Nanobody variants against a bacterial endonuclease

The target was a bacterial endonuclease: MWYVYVLQSLKNQNWFYKGSTPDLKRRFIQHSSGEVQSTKAYLPVRLVYYESYLTEKSARLRESNIKKSGSVWKPLMDRIKNSLLT

The starting nanobody, numbered sequentially rather than by an antibody scheme, was: EVQLVESGGRLVRTGGSLRLSCAASGFTFGTYSMGWFRQAPGKEREVVAAIMYTFGDTWHADFVKGRFTISRDNAKNTVYLQMNSLKPEDTAVYYCAAQRAAGIKREEYYDYWGQGTQVTVSS

All structures and effects on binding were predicted by computation, not measured.

The first step, Y53D in CDR2, was predicted to be highly detrimental to binding relative to the starting design. The tyrosine had rested against target F28 and hydrogen-bonded to the backbone of target L47. With aspartate, the binder could not be placed reliably, perhaps because a short, charged side chain could not cover that nonpolar surface.

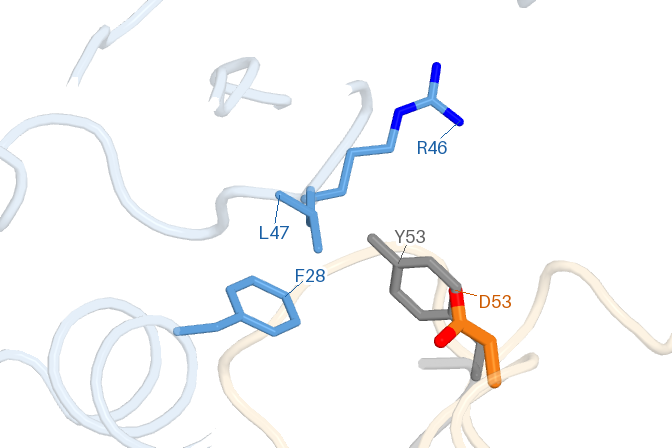
Y53D laid onto the earlier pose, with the old side chain gray, the new one orange, and target F28, R46 and L47 blue. Dashes in these pictures mark polar contacts in a single prediction; the text follows the consensus of the predictions, so the two can differ.

Modeling suggested that M52I, Y53W and A101W together greatly loosened binding compared with the start. Binder M52 had touched target I29, and A101 had only grazed target L10, P44, V45 and R46. No dependable complex emerged, so the loss could not be assigned to any one edit.

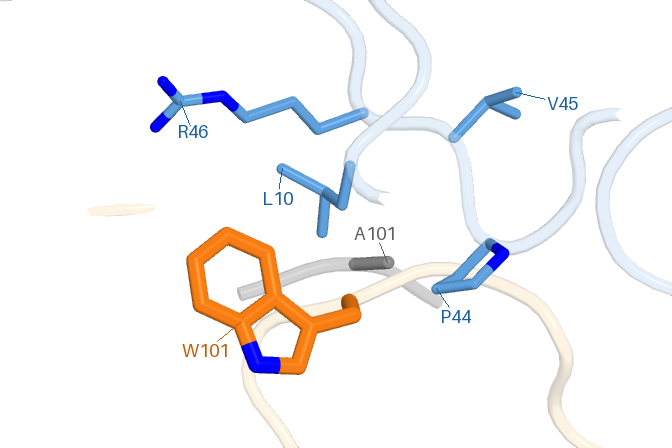
A101W beside target L10, P44, V45 and R46.

The binder with Y53W alone was a much weaker predicted hit than the start, and its placement was uncertain. Tryptophan kept an aromatic ring but added bulk and dropped the hydroxyl. Taken with Y53D, this suggested that the site by target F28 and L47 suited tyrosine's particular shape and hydrogen bonding.

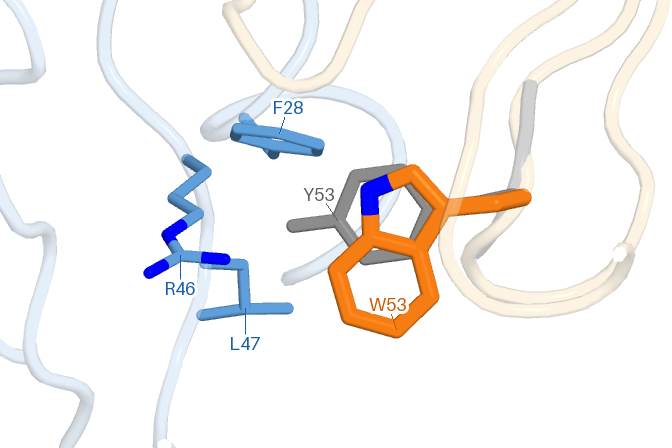
Y53W laid onto the earlier pose, near target F28, R46 and L47.

For F55R, G103S and Y109R, the predicted binding outlook was strongly negative against the start, with no credible docking. Binder F55 had nestled among target L24, K25, L47 and Y50, G103 had skimmed target S32, and Y109 had leaned on target P44. Putting charges at two largely nonpolar contacts was a plausible cause, though this step did not separate the edits.

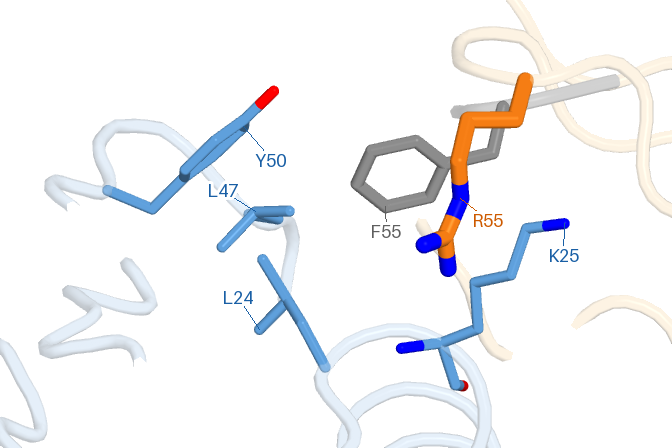
F55R laid onto the earlier pose, among target L24, K25, L47 and Y50.

With Y109F in CDR3, the design likely ranked far below the start as a binder. Phenylalanine retained the ring that had met target P44, yet the complex became uncertain. The starting contacts did not explain why the hydroxyl should matter.

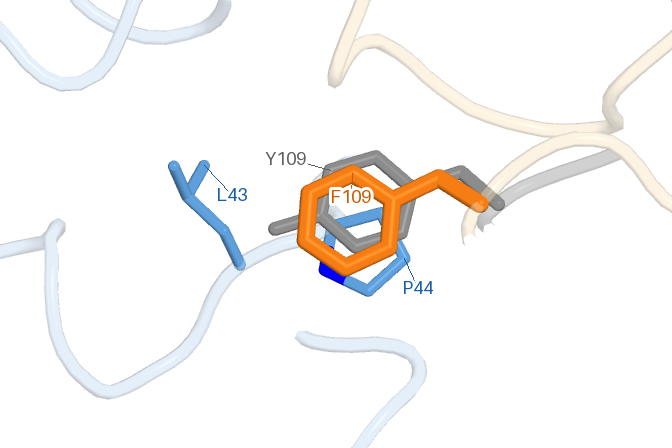
Y109F beside target L43 and P44.

With Y109V, the modeled complex seemed much more loosely bound than the start and had no well-defined arrangement. Aromatic rings often stack favorably on proline, and valine offered target P44 neither tyrosine's flat face nor its reach.

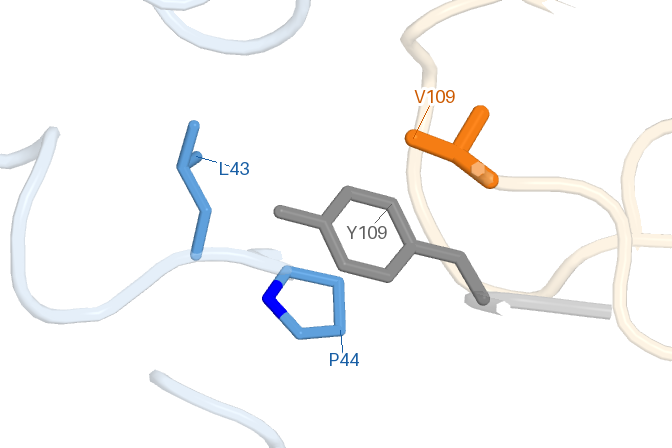
Y109V beside target L43 and P44.

The combination of Y53V, D57S and Y109L was likely very detrimental to binding relative to the start. It removed both interface tyrosines and the binder carboxylate that had formed a salt bridge with target K25. No trustworthy pose remained, and each edit's share was unknown.

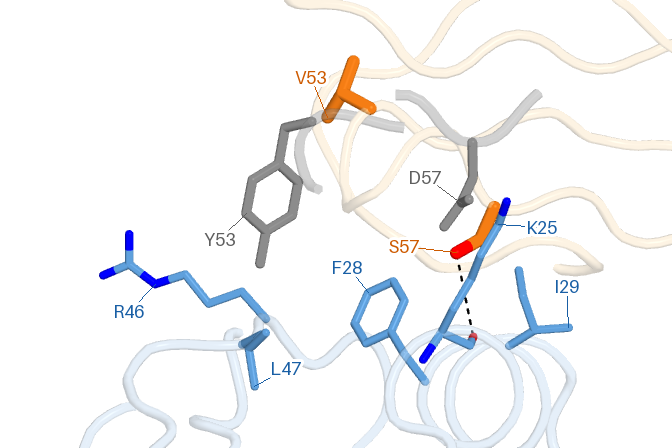
D57S and Y53V with target K25, F28, I29, R46 and L47.

Modeling suggested that Y109R alone sharply loosened binding versus the start, again leaving the binder's position unresolved. A flexible cation replaced the ring on target P44. Since phenylalanine and valine had also fared badly, the preference appeared to be for tyrosine itself.

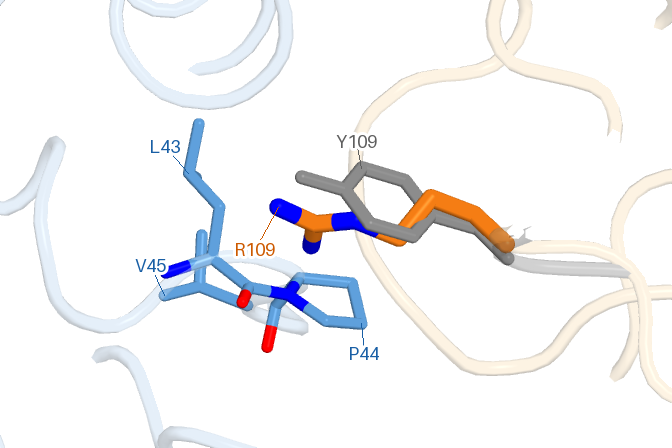
Y109R laid onto the earlier pose, near target L43, P44 and V45.

The binder with A101G in CDR3 was a much stronger predicted hit than the start and became the best design so far. Glycine only brushed target L10 and V45, but neighboring binder A102 gained a backbone-to-backbone hydrogen bond with target V45. Binder D57 and W59 also settled against target I29, while D57 lost its salt bridge and binder R100 left target L10. Removing the methyl group may have given the loop room or flexibility to pair with the target backbone.

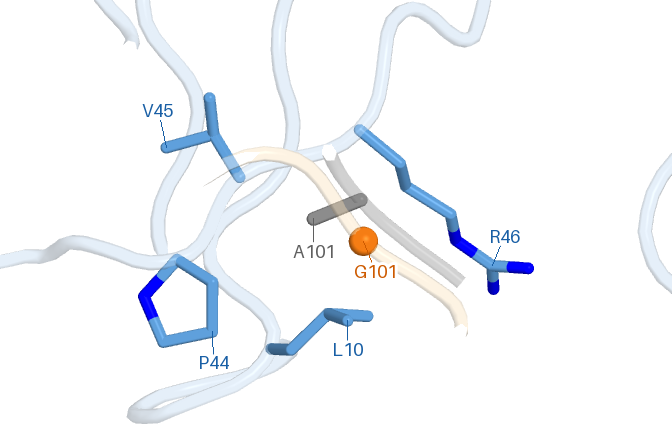
A101G beside target L10, P44, V45 and R46.

For G103Q, the predicted binding outlook was strongly negative against the A101G design. Glycine had lightly touched target S32 and P44, whereas glutamine hydrogen-bonded to the S32 backbone. The D57 salt bridge returned, among other gains, but binder T54 came off target F28, and D57 and W59 came off target I29. The new contacts apparently did not repay the lost nonpolar packing.

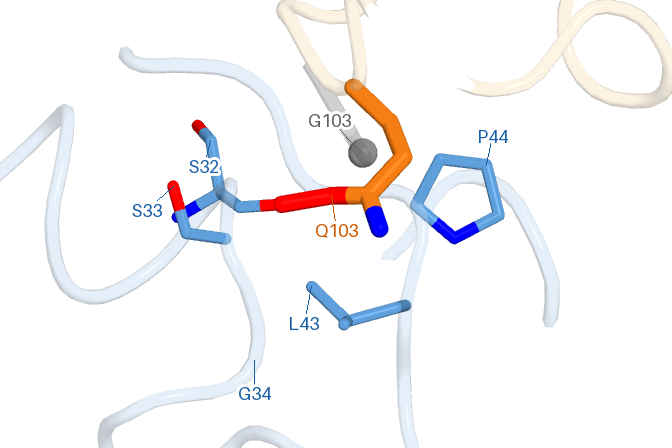
G103Q with target S32, S33, G34, L43 and P44.

With M52L in CDR2, the binder likely ranked above the A101G design, and the edit was carried forward. Methionine had packed against target F28 only, while leucine also reached target I29 and S32. Its branched side chain seemed to fit this face of the target helix more fully.

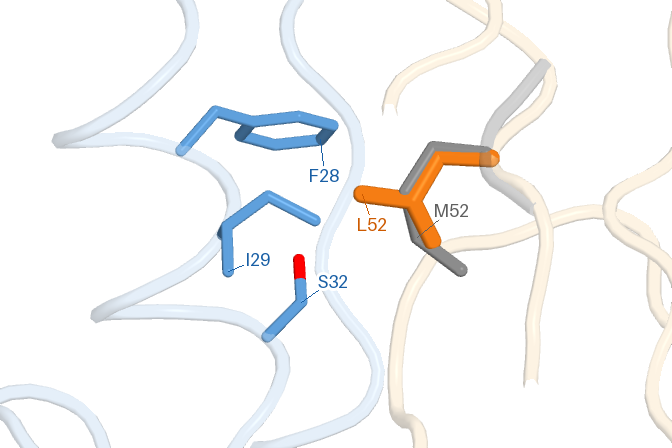
M52L beside target F28, I29 and S32.

With G103M, the modeled complex seemed more loosely bound than the best design so far. Methionine gained packing against target L43 and P44, but binder L52 lost its hold on target F28, I29 and S32. As with glutamine, a long side chain here made local contacts at the apparent expense of CDR2.

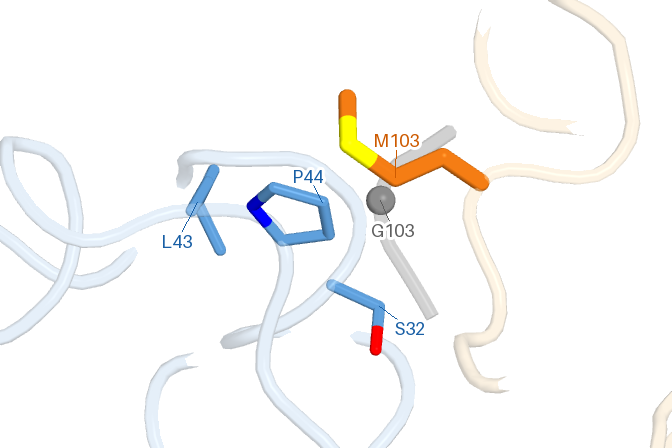
G103M beside target S32, L43 and P44.

Together, T58I, Q99F and A102I were likely very detrimental to binding relative to the best design so far. Binder position 58 stayed at the margin of target I29, F99 pressed on target P44, and I102 added packing against target V45 while keeping its backbone bond. However, binder Y53 lost target F28, and F55 traded target L47 for F28. Added CDR3 bulk may have disturbed CDR2, though no edit was isolated.

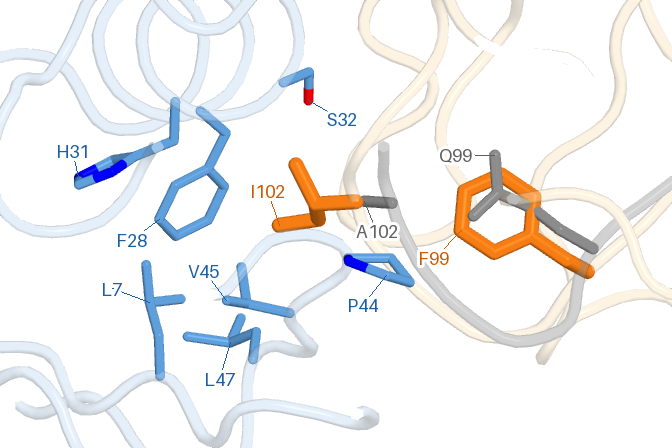
A102I and Q99F with target residues including F28, S32, P44, V45 and L47.

Modeling suggested that L52G, D57V and Y109F greatly loosened binding versus the best design so far, and it gave no reliable pose. Glycine removed the side chain covering target F28, I29 and S32, while D57 had rested on target K25 and I29, and Y109 on target L43 and P44. Y109F had already fared badly alone, so this step said little about its companions.

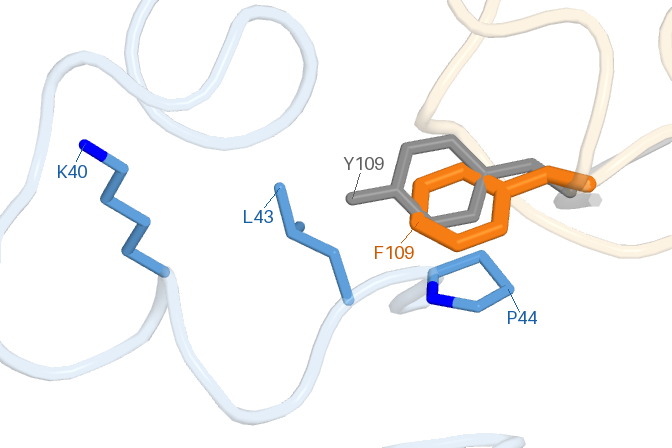
Y109F beside target K40, L43 and P44.

The binder with D57V, A102S and Y109F was a much weaker predicted hit than the best design so far. The edited positions kept their packing partners, and S102 added a hydrogen bond to target S32. Elsewhere, binder L52 left target S32, and Y53 lost both its packing on target F28 and its bond to the target L47 backbone. That disruption may have explained the result, but it could not be traced to one edit.

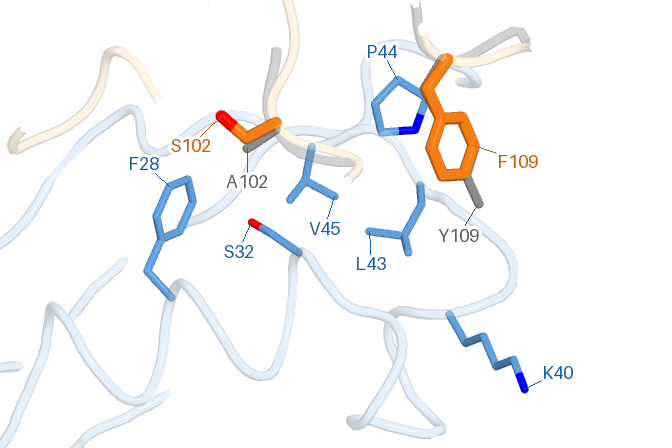
A102S and Y109F with target F28, S32, K40, L43, P44 and V45.

For L52M, T54L and D57V, the predicted binding outlook was positive against the best design so far, and all three were carried forward. The restored methionine packed only against target F28, L54 kept target F28 and L47, and V57 kept target K25 and I29. Binder F55 gained contact with target F28, and I104 with target I29. Nonpolar side chains at 54 and 57 plausibly suited this patch, including lysine's hydrocarbon stem, but the gain belonged to the edits as a set.

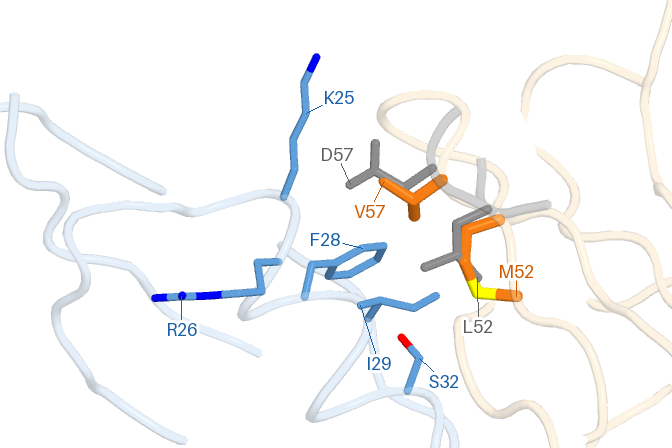
L52M and D57V with target K25, R26, F28, I29 and S32.

With A102L, the binder likely ranked far below the best design so far. Leucine kept the backbone bond to target V45, packed against that residue and added a hydrogen bond to target S32, but gave up alanine's contact with target F28. Binder M52 and Y53 also lost F28, and Y53 lost target R46. The larger side chain probably crowded this cluster apart.

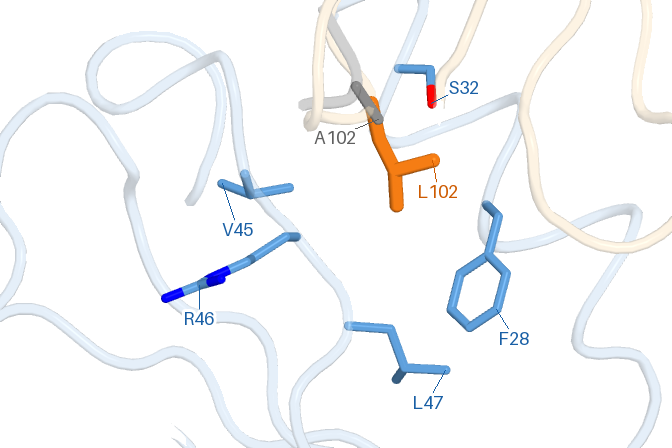
A102L with target F28, S32, V45, R46 and L47.

With K105G in CDR3, the modeled complex seemed far more loosely bound than the best design so far. Lysine had lain against target S33 and hydrogen-bonded to its backbone, whereas glycine made no lasting contact. Binder W59 and I104 also slipped off target I29, suggesting that the lysine had steadied this edge of the interface.

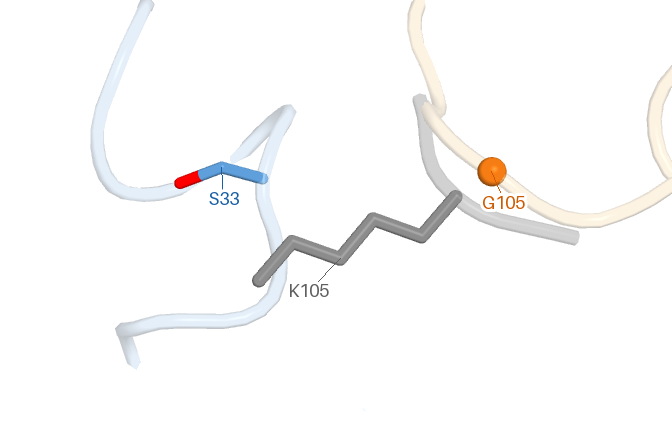
K105G beside target S33.

F55Q in CDR2 was likely detrimental to binding relative to the best design so far. The ring had spanned target L24, K25, F28 and L47, and with glutamine there was only a backbone hydrogen bond to K25. Binder I104 also lost target I29, and K105 its bond to target S33. A polar amide seemed a poor substitute for broad aromatic packing.

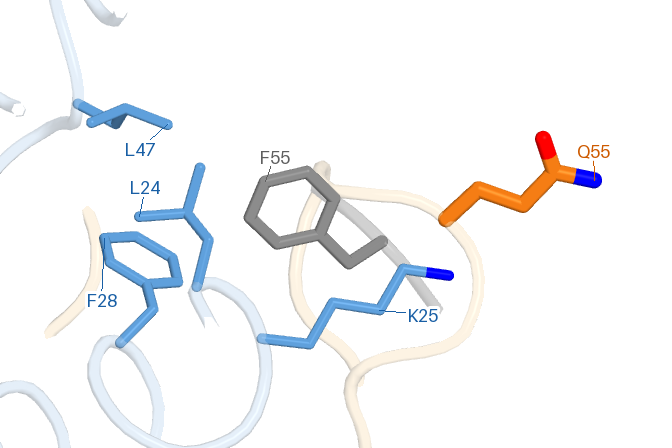
F55Q among target L24, K25, F28 and L47.

The best design overall carried T54L, D57V and A101G, had a confidently predicted interface, and ranked far above the start: EVQLVESGGRLVRTGGSLRLSCAASGFTFGTYSMGWFRQAPGKEREVVAAIMYLFGVTWHADFVKGRFTISRDNAKNTVYLQMNSLKPEDTAVYYCAAQRGAGIKREEYYDYWGQGTQVTVSS

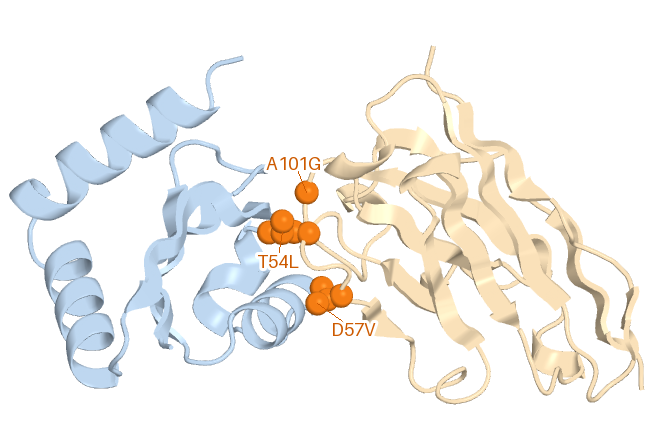
The whole final complex, with the target pale blue, the binder pale orange and the side chains that differ from the start as orange spheres.

The predictions favored a largely nonpolar CDR2 over target L24, K25, F28, I29 and L47. Binder Y53 supplied both a ring against target F28 and a hydrogen bond to the L47 backbone, and F55 supplied broad aromatic cover. Methionine or leucine served at 52, L54 and V57 were favored in combination with M52, and W59 rested on target I29. The salt bridge to target K25 appeared dispensable.

In CDR3, the predictions favored glycine at 101 and 103 and alanine at 102, whose backbone paired with target V45. Binder I104 and K105 held the target helix around S32 and S33 through packing and hydrogen bonds to its backbone, while Y109 covered target L43 and P44. The predictions argued against replacing Y53 or Y109, making position 55 polar, stripping the K105 side chain, or enlarging positions 101 to 103, where new local contacts repeatedly came with lost CDR2 packing on target F28.